The target is an L,D-transpeptidase from Catenulispora.

Target sequence: MSRSLVGLLRMATSISVLTASLLLPGSAFAAQAVGTVPGNTVPGSTGCPKHPAPVICVDLSHQRLWVQKNGKTGFPSVPIRSGRRGDATRTGWFHVFRRDEHHWSNEYSSPMPYSLFFSGGQAIHGVAEDLSRGPGSHGCVNIGVADARRLWAATTLGEAVYVWGRKPGT

Starting minibinder sequence: MRPREAKLRLLVEWFEERLKNPEKEEIDKIIEQMEIVIENFKRKEKEEPFTEEEEKIFRRLKELYQEFKERRQ

Co-folded model of the target and the binder:
Amino acid sequence: MSRSLVGLLRMATSISVLTASLLLPGSAFAAQAVGTVPGNTVPGSTGCPKHPAPVICVDLSHQRLWVQKNGKTGFPSVPIRSGRRGDATRTGWFHVFRRDEHHWSNEYSSPMPYSLFFSGGQAIHGVAEDLSRGPGSHGCVNIGVADARRLWAATTLGEAVYVWGRKPGT
Amino acid sequence: MRPREAKLRLLVEWFEERLKNPEKEEIDKIIEQMEIVIENFKRKEKEEPFTEEEEKIFRRLKELYQEFKERRQ
């Protein structure tokens, strides 16, 4: 970059700020932290149907969640923990019919931060525990709290949800 | 991180956020939730002693409980 570009920024205030922002929203750098695992890409990405509106894709076989529109991933793949044997997460097409940022589960005496309800009592929500441990949830789609907050910010009421596959060991 | 420590941290963060702008009609419900949670951890402590870090976080949870009780008055 030439040193004359610094001078242009100062002059832009006098001419009308036509270069107000070349910075597009979106921190592609955050997606890089989720990171490509060497030798593996996002498993199951072709299993989520193409759709003109955004779809929350939930792959139970690979235990991953992402959001895509017209087959293109916007919200990057994150790990999940879905329903255990005997409490399977329901599969098929759904929509987010209720959003509850600060949901408290009376049944489990536990917070369900950033809850996105999609099928009766089954929701996508944040949890603190390690998703790779234990047999699974009681049917909800558990994700990390930071991922739940980001998903909450990226989705709206009525968002389509597609769930397919089968959690290993269920 | 130990699963118990992680759950304690989530609960502290949860109740800290609630304390910022509690709706008056929710304060009694939150106090009841906290009483159940605190009692559950006291029982778990008897089964497996807290680590130093867990004790610190659990003390903070109990402090938050007292702050909610003060807000009710």

Every structure and binding effect described here is a computed prediction, not a laboratory measurement.

## Variant 1: position 33

Gln33 to Met changes a residue in the binder's second helix that rests against target Trp104. Swapped into the starting design, it impairs predicted binding and is dropped. Met33 still meets Trp104, but binder Arg18 loses its hydrogen bond to target His102, suggesting a shift in how the binder sits.

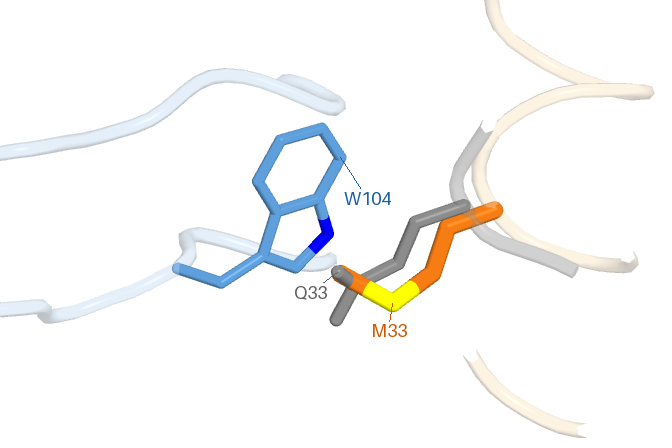
Gln33 to Met beside target Trp104, with the old side chain gray, the new one orange and target residues blue. Here and below, any dashes link polar atoms that lie close in one sampled model; a bond that most other predictions lack is treated as absent in the text.

## Variant 2: position 11

Leu11 to Asn replaces a first-helix residue lying against target Trp104 and Pro111. The mutation is predicted to be strongly affinity-reducing. No reliable bound arrangement emerges, plausibly because a small polar amide covers these rings poorly.

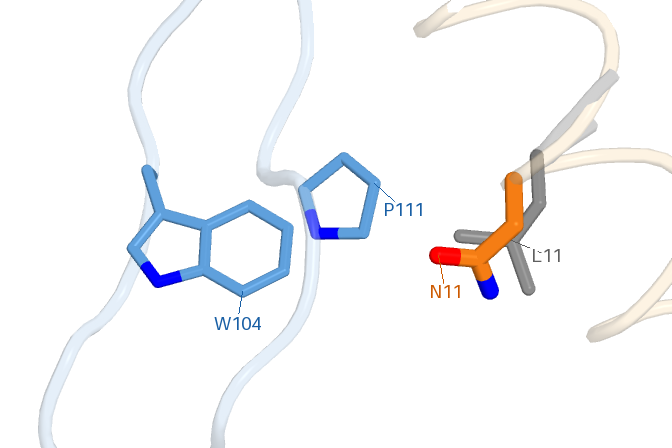
Leu11 to Asn, with target Trp104 and Pro111.

## Variant 3: position 7

Lys7 to Thr shortens a side chain that only grazes target Ser110 and Ala128. It makes for a worse predicted binder. Thr7 has no lasting contact with the target, so lysine's reach or charge may matter despite its light touch.

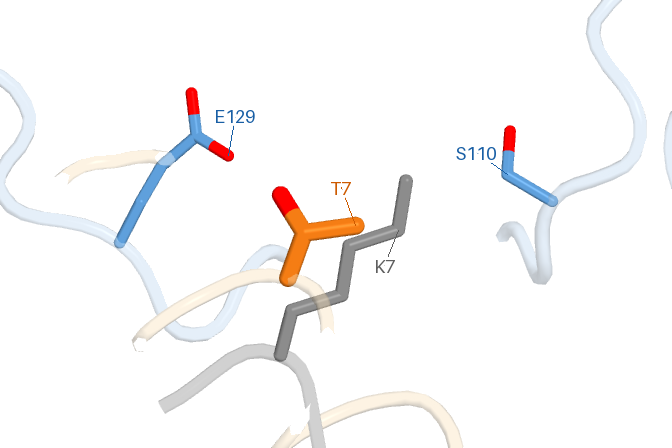
Lys7 to Thr, with target Ser110 and Glu129.

## Variant 4: position 37

Val37 to Trp enlarges another residue that leans on target Trp104. The swap impairs modelled binding. The binder's placement becomes uncertain, perhaps because an indole is too bulky for the space valine fills.

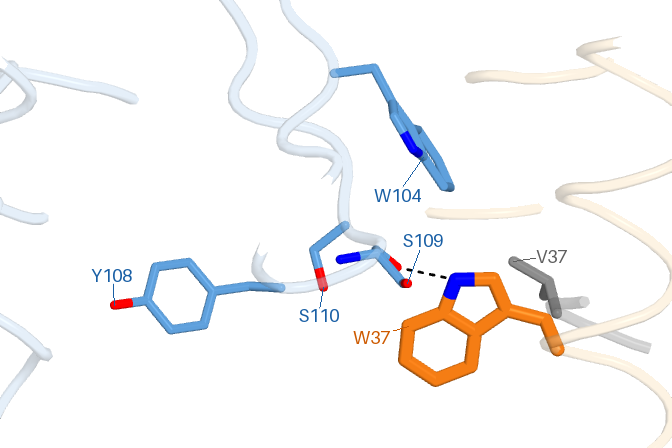
Val37 to Trp, with target Trp104, Tyr108, Ser109 and Ser110.

## Variant 5: position 33

Gln33 to Leu puts a branched hydrocarbon where the amide meets target Trp104. The computed effect is a large loss of affinity, and the binder cannot be placed reliably. Since methionine also falls short, glutamine's polar end may be useful here, even beside an aromatic ring.

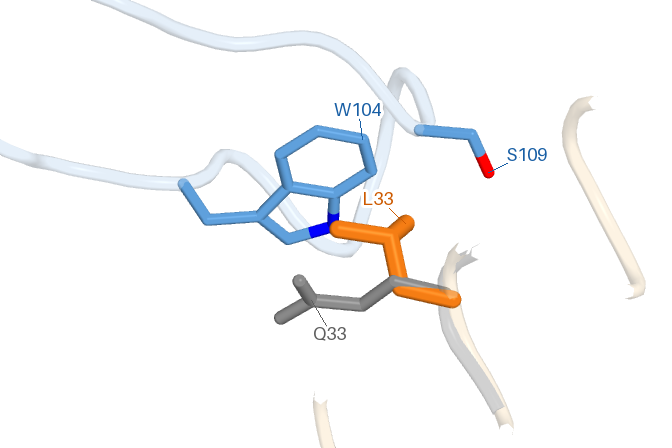
Gln33 to Leu, overlaid on the earlier design's pose, with target Trp104 and Ser109.

## Variant 6: positions 10 and 18

Leu10 to Arg comes with Arg18 to Glu. Leu10 contacts target Pro111 and Ala128, while Arg18 lies against target His102 and hydrogen-bonds to it. The pair makes for a worse predicted binder, with no dependable pose. Charge on a nonpolar patch or disruption at His102 could be responsible, but the two cannot be separated.

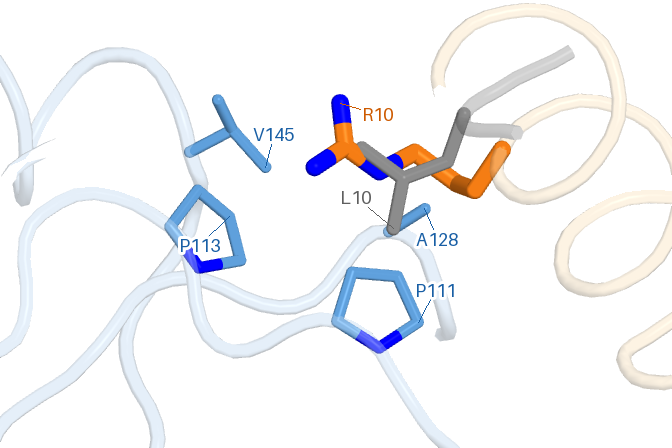
Leu10 to Arg, with target Pro111, Pro113, Ala128 and Val145.

## Variant 7: positions 7 and 37

Lys7 to Gln and Val37 to Asp alter, respectively, the light contact with target Ser110 and Ala128 and the packing against target Trp104. Together they severely impair predicted binding, so the starting design remains the running best. The bound arrangement is unresolved. A carboxylate is probably costly to bury against Trp104, though losing lysine may contribute.

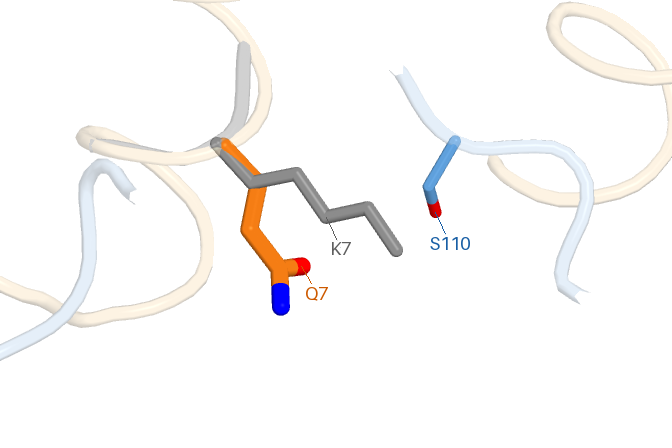
Lys7 to Gln, overlaid on the earlier design's pose, with target Ser110.

## Variant 8: position 14

Trp14 to Phe trims a ring that touches target His102, His103, Trp104, Pro111 and Pro113. The mutation is predicted to be affinity-enhancing and joins the running best. Phe14 keeps these partners except Pro113, and binder Arg18 loses its hydrogen bond to His102. The contacts alone do not explain the gain, though the smaller ring may settle more easily.

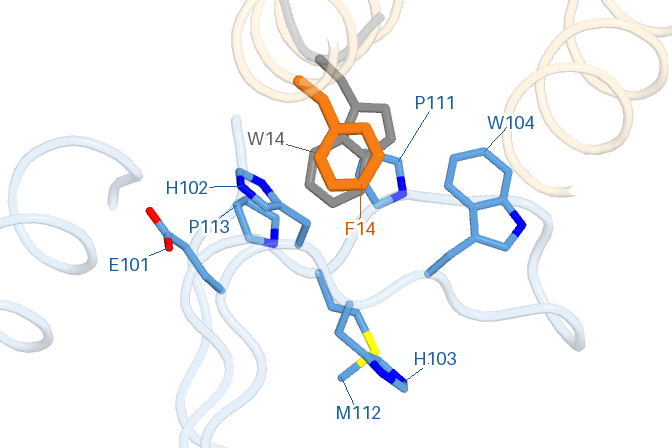
Trp14 to Phe, with target residues including His102, His103, Trp104, Pro111 and Pro113.

## Variant 9: positions 10 and 40

Leu10 to Ile accompanies Asn40 to Thr. Leu10 sits on target Pro111 and Ala128, and Asn40 brushes target Ser109. The combination makes for a worse modelled binder. Ile10 keeps Ala128 but trades Pro111 for target Val145, while Thr40 makes no stable contact. Either mutation could account for the decline.

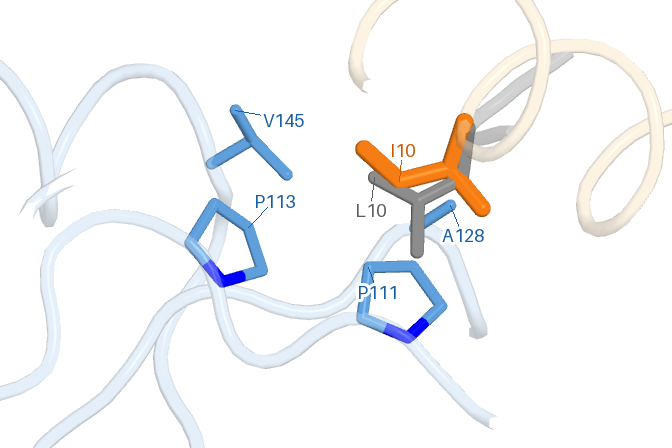
Leu10 to Ile, with target Pro111, Pro113, Ala128 and Val145.

## Variant 10: position 17

Glu17 to Ala removes an acidic side chain lying against target His102. Swapped into the running best, it boosts predicted binding and is kept. Ala17 hardly reaches His102, while binder Ala6 gains contact with target Ala128. Alanine may help by stabilizing the helix or by avoiding the cost of stripping water from a carboxylate.

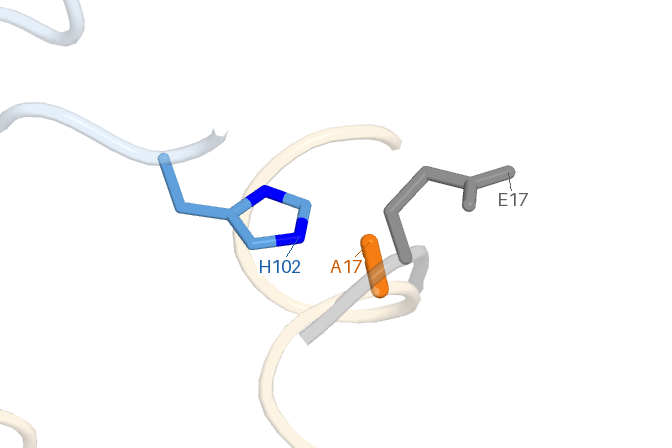
Glu17 to Ala, with target His102.

## Variant 11: positions 10 and 40

Leu10 to Phe is paired with Asn40 to Arg. Leu10 touches target Pro111 and Ala128, whereas Asn40 now has no steady partner. The pair is computed to be affinity-enhancing, and both mutations are carried forward.

Phe10 additionally reaches target Pro113, Val127 and Val145, and Arg40 hydrogen-bonds to the backbone of target Ser109. Binder Leu11 and Phe14 lose their packing against target Trp104, as does binder Ala6 against Ala128. Broader nonpolar coverage or the new hydrogen bond could outweigh those losses; this variant cannot tell which.

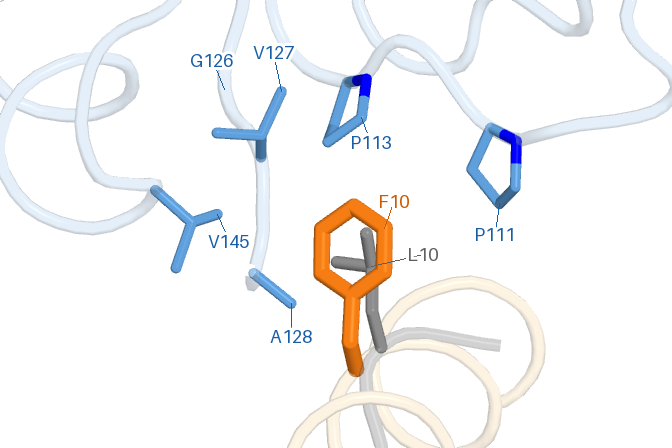
Leu10 to Phe, with target Pro111, Pro113, Gly126, Val127, Ala128 and Val145.

## Variant 12: positions 7 and 32

Lys7 to Met comes with Glu32 to Arg. Lys7 skims target Ala128, and Glu32 has no persistent target contact. The pair makes for a worse predicted binder. Met7 settles against Ala128, binder Phe14 regains target Trp104, and Arg32 finds no steady partner, none of which explains the decline.

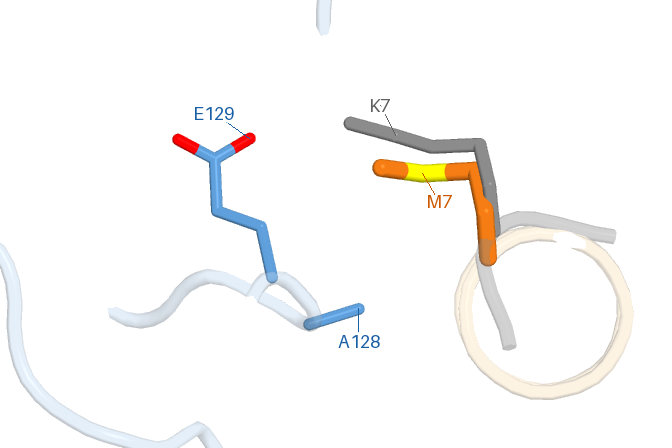
Lys7 to Met in the paired variant, with target Ala128 and Glu129.

## Variant 13: position 7

Lys7 to Met now alters the glancing contact with target Ala128 on its own. Placed in the running best, it impairs computed binding. Met7 only brushes target Ala128 and Glu129. Lysine's charge may be useful near acidic Glu129, an inference that also fits the threonine result, although no salt bridge is seen.

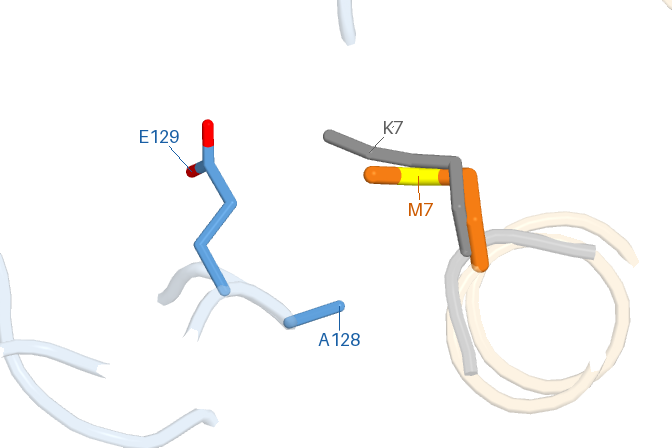
Lys7 to Met alone, with target Ala128 and Glu129.

## Variant 14: position 36

Ile36 to Thr puts a smaller, more polar residue where isoleucine lightly touches target Ser109. The prediction marks it as affinity-reducing. Thr36 keeps that light touch and binder Phe14 regains target Trp104, so the contacts offer no clear cause.

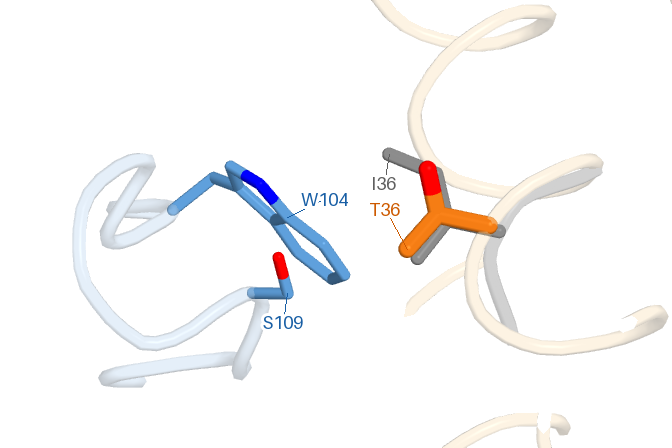
Ile36 to Thr, with target Trp104 and Ser109.

## Variant 15: position 40

Arg40 to Glu reverses the charge of the residue hydrogen-bonded to the backbone of target Ser109. It makes for a far worse predicted binder. Glu40 has no stable target contact, although binder Phe14 and Phe15 now meet target Trp104. A likely reason is that glutamate cannot replace arginine as a hydrogen-bond donor.

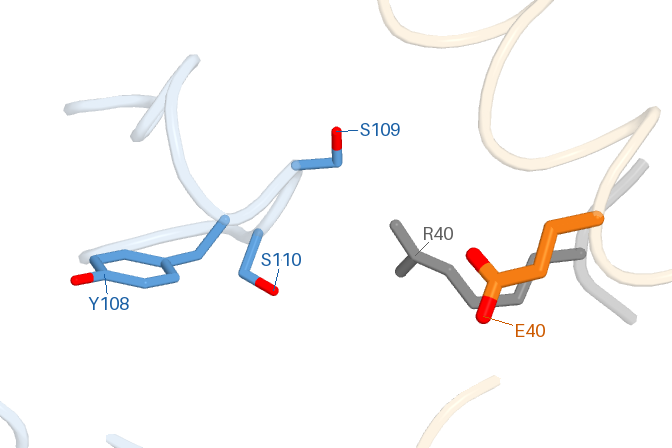
Arg40 to Glu, with target Tyr108, Ser109 and Ser110.

## Variant 16: positions 11 and 40

Leu11 to Tyr and Arg40 to Lys change the residues meeting target Pro111 and Ser109, respectively. Swapped in together, they leave predicted binding about the same and are not kept. Tyr11 still covers Pro111, while Lys40 only grazes Ser109. Retaining nonpolar surface and positive charge may suffice, or opposing effects may cancel.

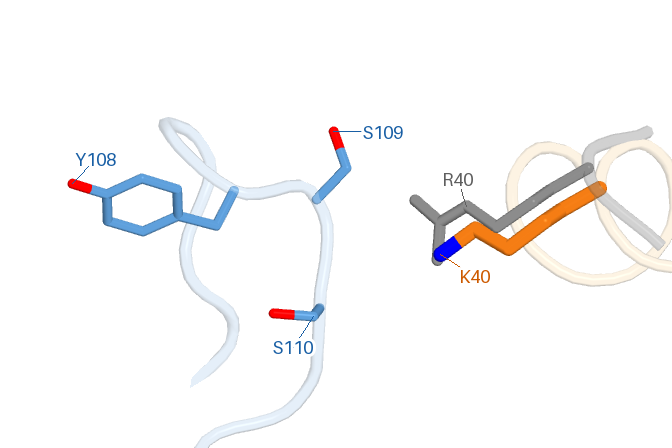
Arg40 to Lys, with target Tyr108, Ser109 and Ser110.

## Variant 17: position 10

Phe10 to Trp enlarges the ring lying among target Pro111, Pro113, Val127, Ala128 and Val145. The modelled effect is strongly affinity-reducing. Trp10 loses Val127, and binder Phe14 exchanges target His103 for Trp104, suggesting that the extra bulk displaces the first helix.

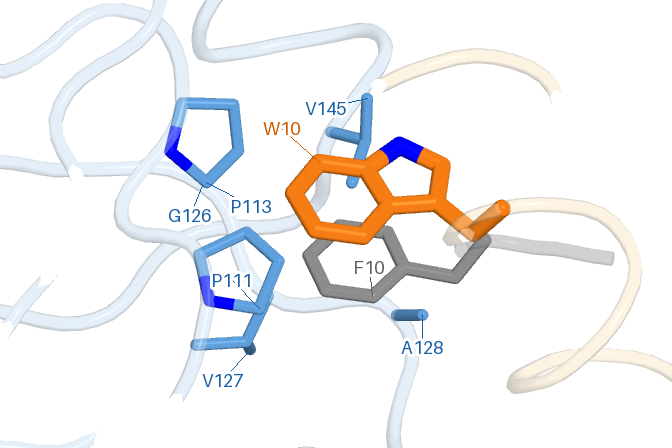
Phe10 to Trp, with target Pro111, Pro113, Gly126, Val127, Ala128 and Val145.

## Variant 18: position 10

Phe10 to Leu returns the original residue to that same nonpolar patch. It makes for an essentially unchanged predicted binder, so Phe10 stays. Leu10 retains the ring's partners except target Pro113, binder Phe14 and Phe15 regain target Trp104, and binder Arg40 adds packing against target Ser109. Since leucine does about as well here, Asn40 to Arg probably supplies most of the gain in variant 11.

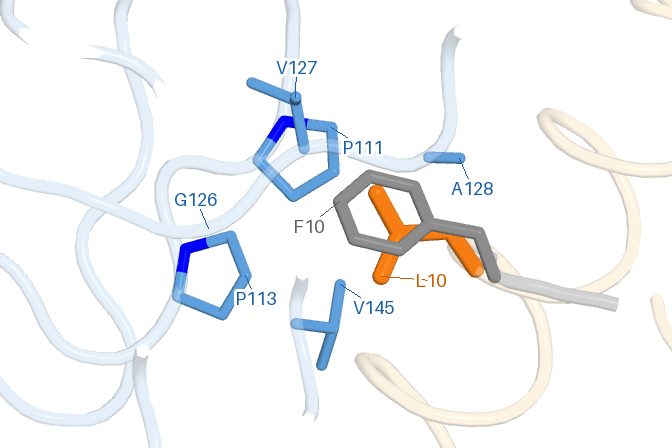
Phe10 to Leu, with target Pro111, Pro113, Gly126, Val127, Ala128 and Val145.

## The resulting design

The overall best is variant 11, carrying Leu10 to Phe, Trp14 to Phe, Glu17 to Ala and Asn40 to Arg. It is predicted to bind far better than the starting design, and its interface is modelled with confidence.

Final sequence: MRPREAKLRFLVEFFEARLKNPEKEEIDKIIEQMEIVIERFKRKEKEEPFTEEEEKIFRRLKELYQEFKERRQ

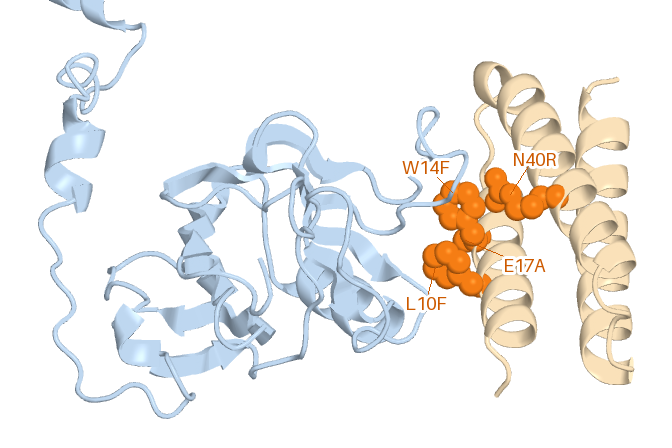
The whole final complex, with the target pale blue, the binder pale orange and side chains that differ from the start as orange spheres.

## What this target wants

On the binder's first helix, the predictions favor moderately sized nonpolar side chains. Phe or Leu at position 10 covers the target patch around Pro111, Val127, Ala128 and Val145, and Leu11 rests on Pro111. Phe14 meets target His102, His103 and Pro111. Near His102, Ala is preferred to Glu at binder position 17, and Arg18 keeps its packing without needing its hydrogen bond.

On the second helix, they favor Gln33 and compact Val37 against target Trp104, and Arg40 reaching the backbone of target Ser109. Lys may serve at position 40, but it appears only alongside Tyr11. Binder Lys7 and Ile36 are worth keeping despite their faint contacts.

The predictions argue against Trp at binder positions 10, 14 and 37, Asn at 11, Met or Leu at 33, and Glu at 40. They favor side chains matched to this surface in size and polarity over ones that simply add bulk.